The target is the anti-sigma factor antagonist from Nonomuraea.

Target sequence: MHAPFAITSEYFGDTAVISLIGELDTTRCPQLDEALGASLSGGRIHLVVDTAELTFCDSMGLRTFLDYVERARQAGGWLRMAGVRGVLRRLLDVTGVSAVVPIDPDVPTALRARLPGGDALGL

Starting nanobody, numbered sequentially along the chain: EVQLVESGGGLVQAGGSLRLSCAASGSVPRDNIMGWYRQAPGKQRVVVASIFTNGITVYSNSVKGRFTISRDNAKNTVYLQMNSLKPEDTAVYYCWLLDIYVTDYWGQGTQVTVSS

All structures and changes in binding described here are computed predictions, and none has been confirmed by measurement.

Step 1 makes Y59W and L98R in the starting nanobody, the first template. Tyr59 in CDR2 grazes target Val100, while Leu98 in CDR3 lightly touches target Arg90, Leu91 and Val94. Predicted affinity is far lower, and the template stays. The variant cannot be placed reliably on the target. An arginine beside target Arg90 may be repelled, but its effect cannot be separated from the tryptophan's.

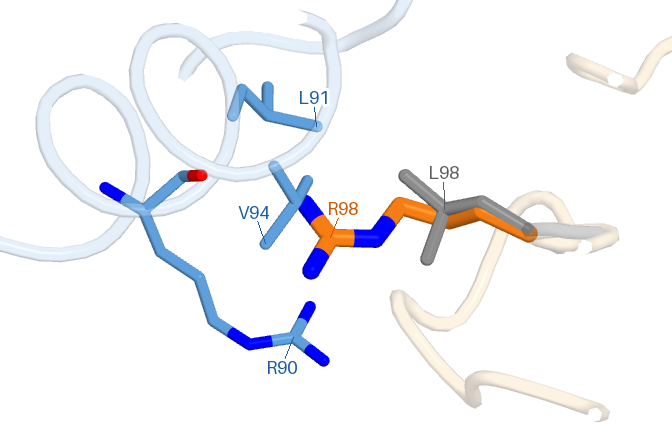
L98R laid onto the template's pose, with the old side chain gray, the new one orange, and target Arg90, Leu91 and Val94 blue. Throughout, dashed lines are the polar contacts of just the one model drawn; the text follows the consensus of the predictions, so the two can differ.

Step 2 pairs T53N in CDR2 with I100T in CDR3. Thr53 has no stable contact, and Ile100 only brushes target Ser59. The pair is predicted to boost binding and enters the template. Asn53 hydrogen-bonds to target Arg63, while Thr100 sits lightly against target Thr26, Asp58 and Ser59. Both the new bond and a better match to these polar neighbors could contribute.

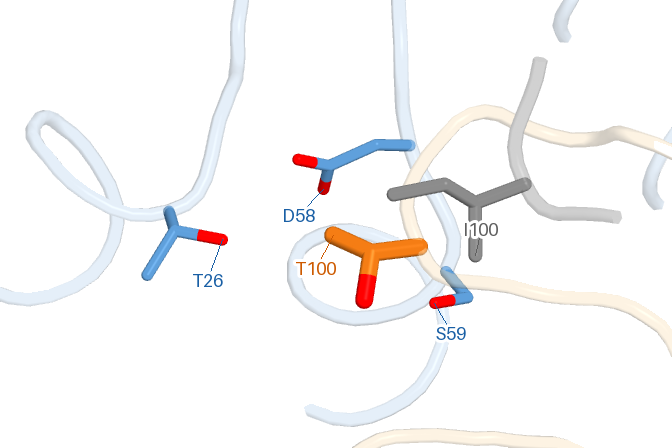
I100T beside target Thr26, Asp58 and Ser59.

Step 3 tries S50Y and V102F. Ser50 in CDR2 rests against target Thr95 and hydrogen-bonds to its backbone. Val102 in CDR3 contacts target Leu91 and bonds through its own backbone to target Arg90. The mutations are predicted to diminish binding sharply and are dropped. No dependable binding mode emerges, perhaps because one or both rings are too large for the space available.

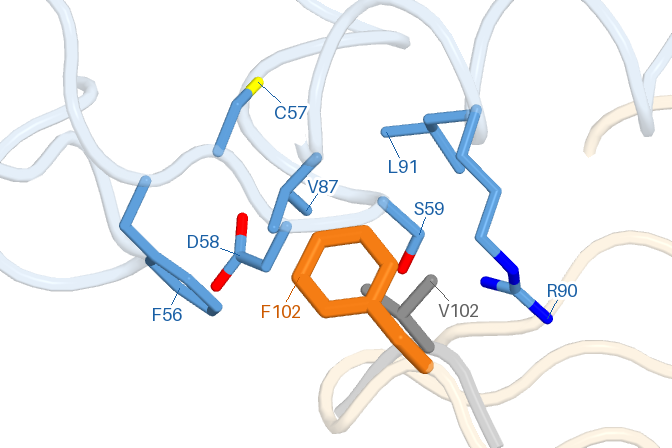
V102F overlaid on the template's pose, near target Cys57, Val87, Arg90 and Leu91.

Step 4 makes V102N alone, replacing the valine that lies against target Leu91 and shares a backbone hydrogen bond with target Arg90. Predicted affinity is higher, and this variant becomes the template. Asn102 keeps the bond to Arg90 and adds one to the backbone of target Cys57, although binder Ser50 loses its packing against target Thr95. The small amide probably suits an available backbone group in this target loop, which valine's side chain cannot satisfy.

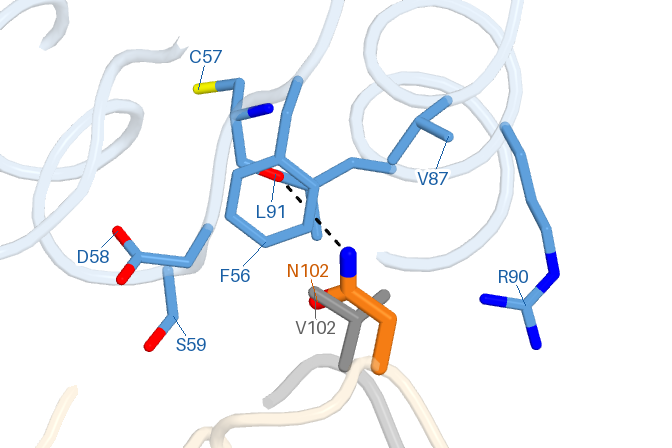
V102N among target Phe56, Cys57, Asp58, Arg90 and Leu91.

Step 5 combines L98Y and D104E in CDR3. Leu98 skims target Arg90, Leu91, Val94 and Thr95, and Asp104 forms a salt bridge with that arginine. With predicted affinity much lower, neither mutation is kept. Tyr98 presses against target Leu91 and Val94 and Glu104 preserves the bridge, but binder Asn102 loses its hydrogen bonds. The bulky ring may gain its contacts by displacing the rest of the loop.

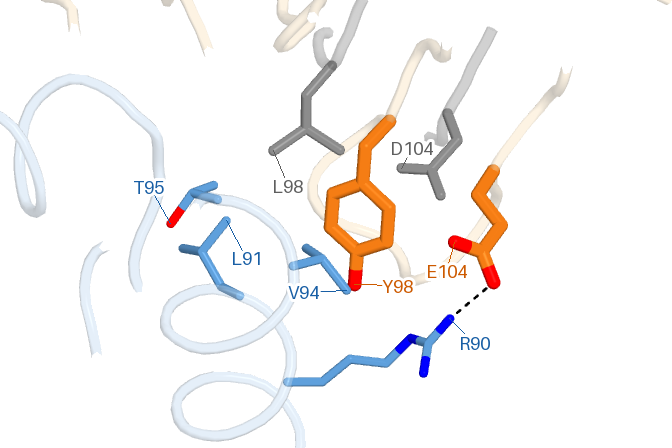
L98Y and D104E with target Arg90, Leu91, Val94 and Thr95.

Step 6 introduces N54R in CDR2, where Asn54 leans on target Arg63. The mutation is predicted to diminish binding, so the template stands. Arg54 still contacts Arg63 but brings positive charges close together, making repulsion the likely cost. Binder Val58 also loses touch with target Val100.

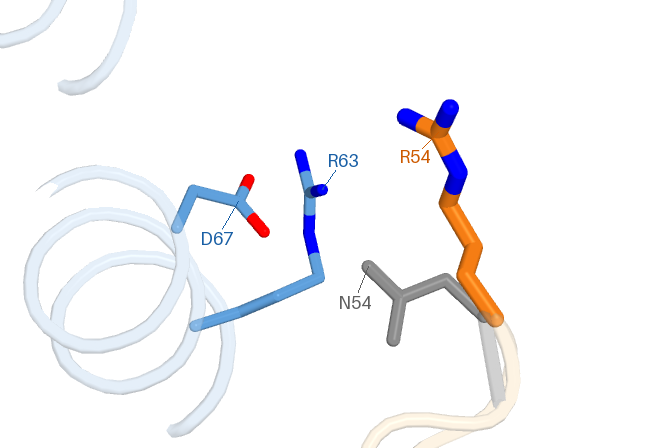
N54R near target Arg63 and Asp67.

Step 7 makes I33N in CDR1 and W96V in CDR3. Ile33 contacts target Ser59 and Thr95, while Trp96 covers target Val94 and Thr95. Predicted affinity falls far below the template's, and the pair is discarded. The modelled complex is too uncertain to assign contacts. Both mutations remove nonpolar surface around Thr95, which may leave that patch poorly covered.

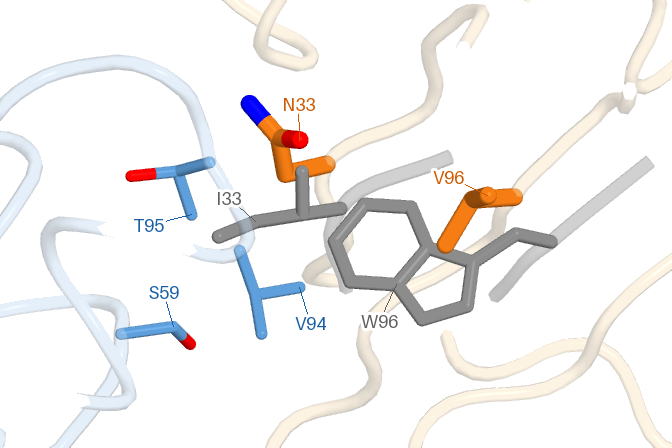
I33N and W96V with target Ser59, Val94 and Thr95.

Step 8 changes CDR2 with F52M and I56L. Phe52 lies across target Leu62, Arg63 and Leu66, and Ile56 meets target Leu66 and Asp67. Together they are predicted to diminish binding and are not carried forward. Met52 no longer reaches Leu66, Leu56 trades Asp67 for Arg63, and binder Asp31 loses contact with target Met60. Since both replacements are hydrophobic, shape seems to matter along this helix.

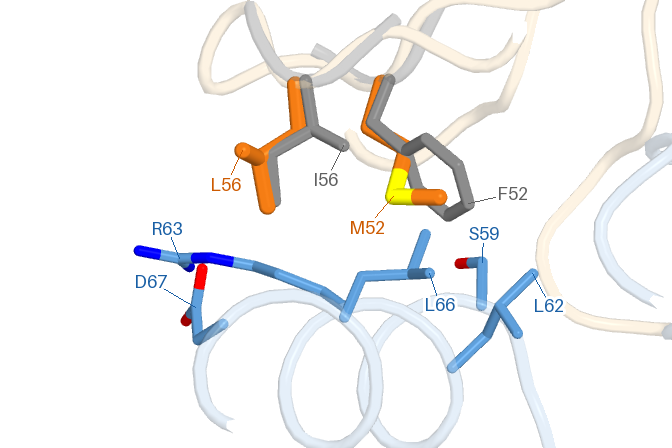
F52M and I56L against target Leu62, Arg63, Leu66 and Asp67.

Step 9 tests I33H, replacing the CDR1 isoleucine that rests on target Ser59 and Thr95. Predicted affinity is lower, and the template keeps Ile33. His33 hydrogen-bonds to Ser59 but gives up the isoleucine's packing. In this template the bond apparently does not repay that loss, even with new contacts from binder Val47 to target Gly96 and from binder Asn102 to target Leu91.

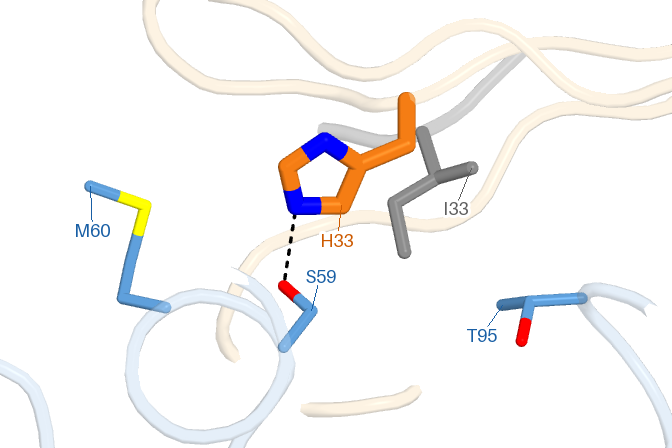
I33H beside target Ser59, Met60 and Thr95.

Step 10 joins V28I in CDR1 with T100L in CDR3. Val28 makes no lasting contact, and Thr100 just reaches target Asp58. The result is lower predicted affinity, leaving the template unchanged. Ile28 remains unengaged, Leu100 settles against target Asp58 and Ser59, and binder Val58 loses target Val100. Covering polar groups with a side chain that cannot hydrogen-bond may cost more than the contact returns.

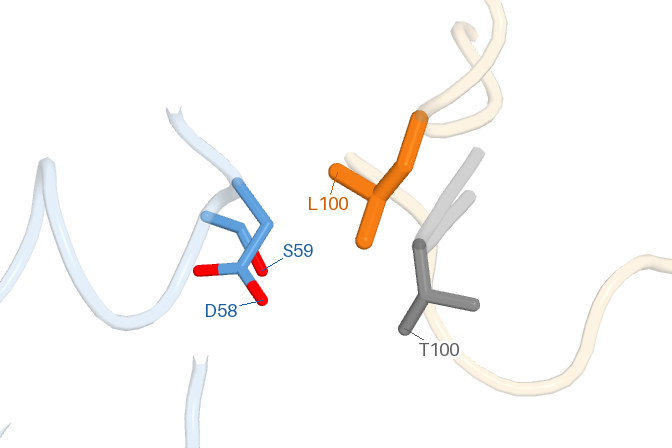
T100L next to target Asp58 and Ser59.

Step 11 applies S50G and N102T. Ser50 hydrogen-bonds to the backbone of target Thr95, while Asn102 bonds to the backbone of target Cys57 and, through its own backbone, to target Arg90. This pair is predicted to diminish binding greatly and is set aside. The variant has no well-defined placement. Glycine lacks the hydroxyl and threonine has less reach than asparagine, so either could break a link to the target's backbone.

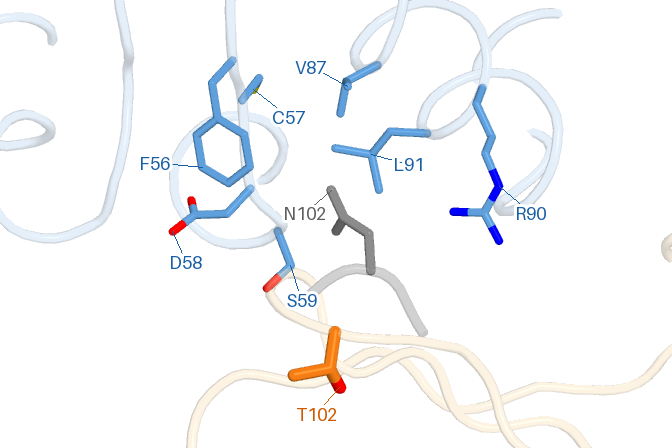
N102T superimposed on the template's pose, with target Cys57, Asp58, Arg90 and Leu91.

Step 12 makes F52D and N53T in CDR2. Phe52 spans target Leu62, Arg63 and Leu66, and Asn53 hydrogen-bonds to that arginine. Predicted affinity is far lower, so both mutations are dropped. No trustworthy arrangement of the complex is found. Aspartate could in principle pair with Arg63, but a charge beside the leucines is probably costly, and losing the asparagine may add to the damage.

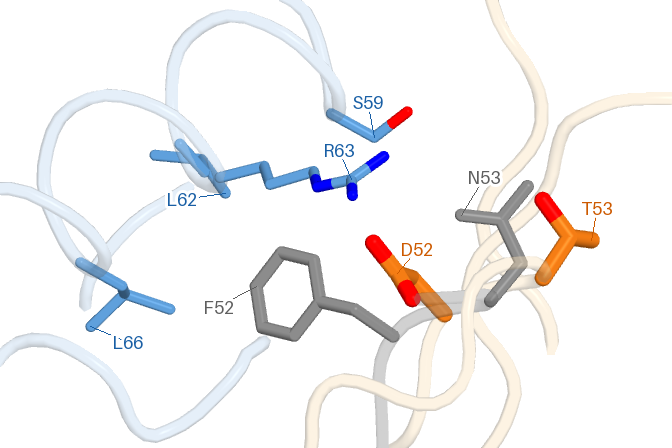
F52D and N53T with target Ser59, Leu62, Arg63 and Leu66.

Step 13 puts D104P into CDR3, where Asp104 is salt-bridged to target Arg90. Proline is predicted to diminish binding, and aspartate stays. Pro104 makes no stable contact, and the backbone bond from binder Asn102 to Arg90 also disappears. The lost charge pair likely outweighs new packing of binder Tyr37 on target Val94 and of Asn102 on target Leu91.

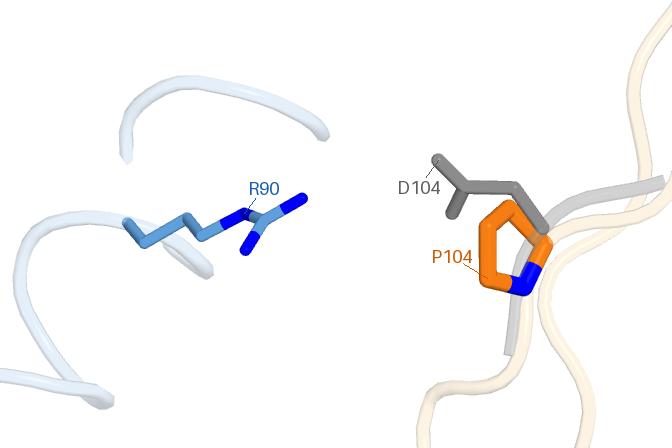
D104P and target Arg90.

Step 14 tries T100Q with D104E. Thr100 grazes target Asp58, and Asp104 pairs with target Arg90. Predicted affinity is essentially unchanged, and the template is retained. Gln100 touches Asp58 just as lightly and Glu104 keeps the salt bridge, although binder Asn102 loses its backbone bond to Arg90. Glutamate thus appears tolerable, which points to L98Y as the likelier problem in step 5.

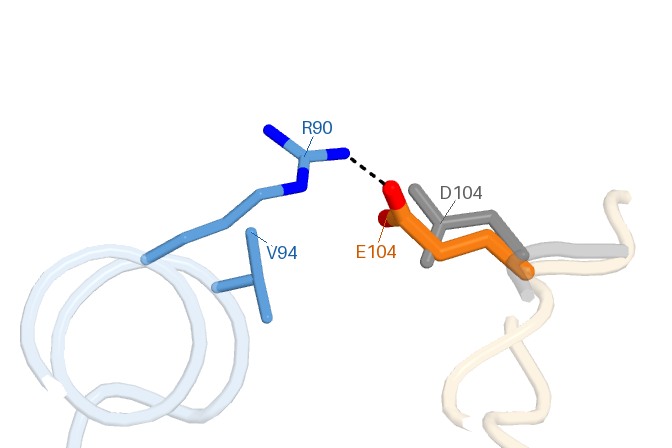
D104E near target Arg90 and Val94.

Step 15 restores two starting residues through N53T and N102V. Asn53 hydrogen-bonds to target Arg63, and Asn102 to target Cys57 and Arg90. The reversal gives lower predicted affinity, so both asparagines remain. Thr53 only brushes Arg63, while Val102 retains the backbone bond to Arg90 but none to Cys57. This supports a role for the amide hydrogen bonds, without showing how the loss divides between them.

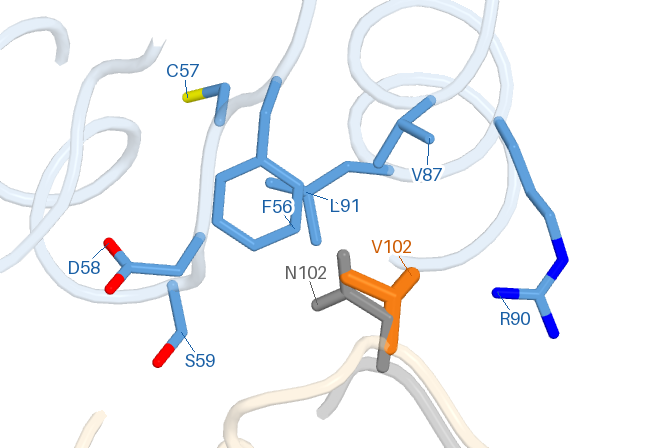
N102V among target Cys57, Asp58, Ser59, Arg90 and Leu91.

Step 16 makes F52Y, adding a hydroxyl to the CDR2 ring that contacts target Leu62, Arg63 and Leu66. The mutation is predicted to diminish binding strongly and is rejected. Tyr52 holds on to Arg63 and Leu66 but loses Leu62, and binder Asn102 loses its backbone bond to target Arg90. The site may have neither room nor a partner for the hydroxyl, forcing the ring to shift.

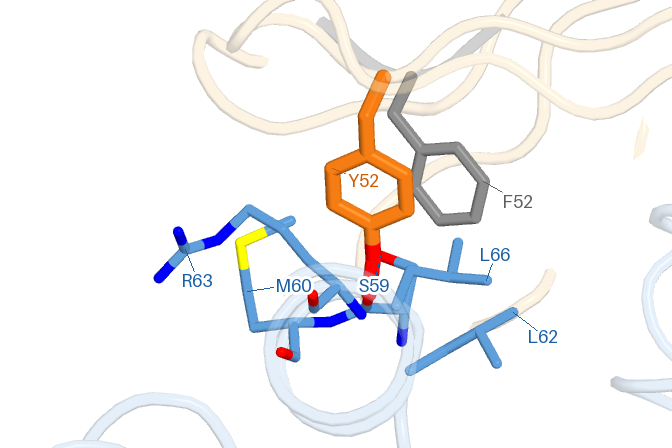
F52Y against target Leu62, Arg63 and Leu66.

Step 17 combines I33H and S50T. Ile33 lies against target Ser59 and Thr95, and Ser50 hydrogen-bonds to the backbone of that threonine. The combination is predicted to boost binding and becomes the template. His33 bonds to Ser59 and contacts target Arg63, while Thr50 keeps the backbone bond and also packs against Thr95. Binder Phe52 gains target Thr95 and Val97, and binder Leu98 gains target Ser59, although the bond from binder Asn102 to target Arg90 is lost. Because I33H alone was unfavorable, Thr50's methyl group may replace the packing on Thr95 that histidine gives up. S50T is not tested alone, so it is unclear whether the histidine itself helps.

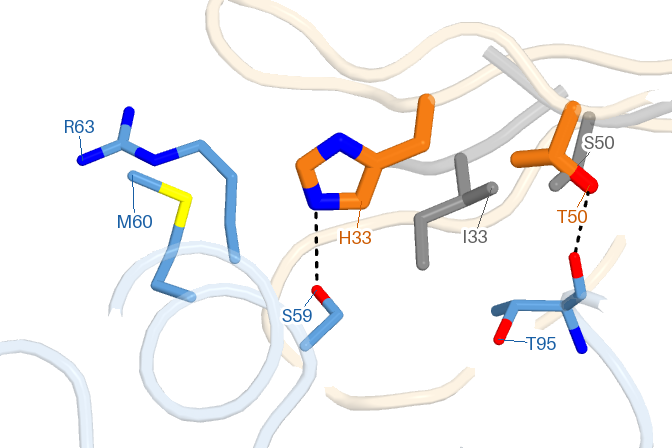
I33H and S50T with target Ser59, Met60, Arg63 and Thr95.

Step 18 introduces V58Q in CDR2 and T100F in CDR3. Binder Val58 sits on target Gly96, Val97 and Val100, and binder Thr100 now contacts target Met60. Predicted affinity is much lower, and the template stays. The variant yields no reliable bound structure. Glutamine may suit the nonpolar patch poorly, or phenylalanine may crowd its polar surroundings.

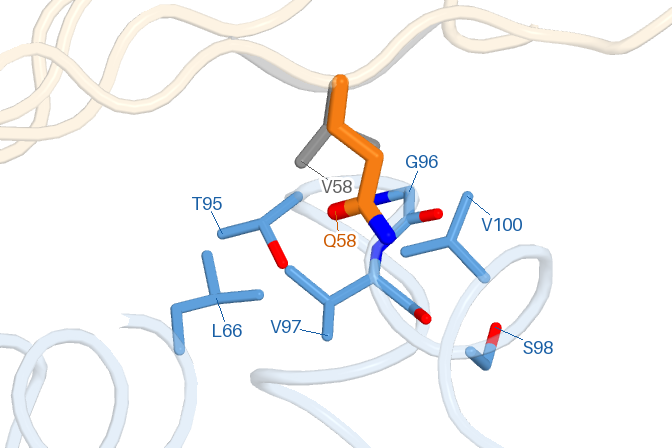
V58Q laid onto the template's pose, near target Leu66, Gly96, Val97 and Val100.

The best design is the template from step 17, which carries I33H, S50T, T53N, I100T and V102N. Its predicted affinity is far higher than the starting nanobody's, and its interface is modelled with confidence.

Final sequence: EVQLVESGGGLVQAGGSLRLSCAASGSVPRDNHMGWYRQAPGKQRVVVATIFNNGITVYSNSVKGRFTISRDNAKNTVYLQMNSLKPEDTAVYYCWLLDTYNTDYWGQGTQVTVSS

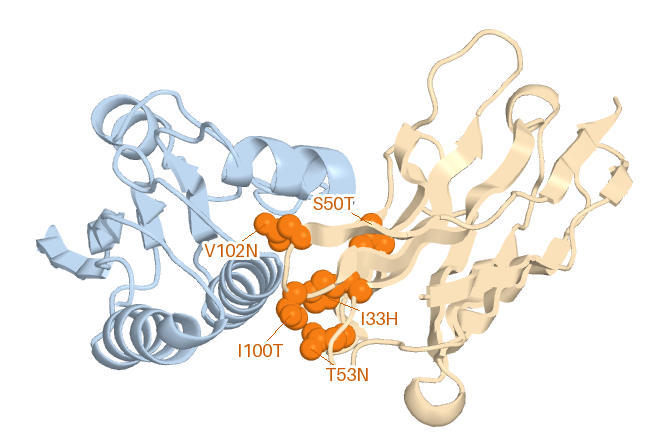
The whole final complex, with the target pale blue, the binder pale orange and the side chains that differ from the start as orange spheres.

Against this target, the predictions favor a closely fitted nonpolar center. Binder Phe52 lies across target Leu62, Arg63, Leu66, Thr95 and Val97, and even tyrosine substitutes poorly for it. Around it, binder Ile56 meets target Leu66, binder Val58 covers target Gly96, Val97 and Val100, and binder Trp96 rests on target Val94 and Thr95, though these three are only mutated in pairs.

The predictions also favor polar side chains with specific partners. Binder Asn102, Thr50 and framework Tyr37 hydrogen-bond to the target's backbone at Cys57, Thr95 and Val94, respectively. The neutral amides of binder Asn53 and Asn54 bond to target Arg63 and Asp67, and an acidic residue at binder position 104 pairs with target Arg90. Binder His33 bonds to target Ser59, but is favored only alongside Thr50. At binder position 100, polar threonine or glutamine appears suitable.

The predictions argue against a positive charge beside target Arg63 and against removing the salt bridge to target Arg90. Less certainly, since the evidence comes from paired mutations, they disfavor bulky replacements at binder positions 50, 98 and 102 and large hydrophobic ones at 100. A new contact seems to help only when the surrounding packing and hydrogen bonds largely survive it.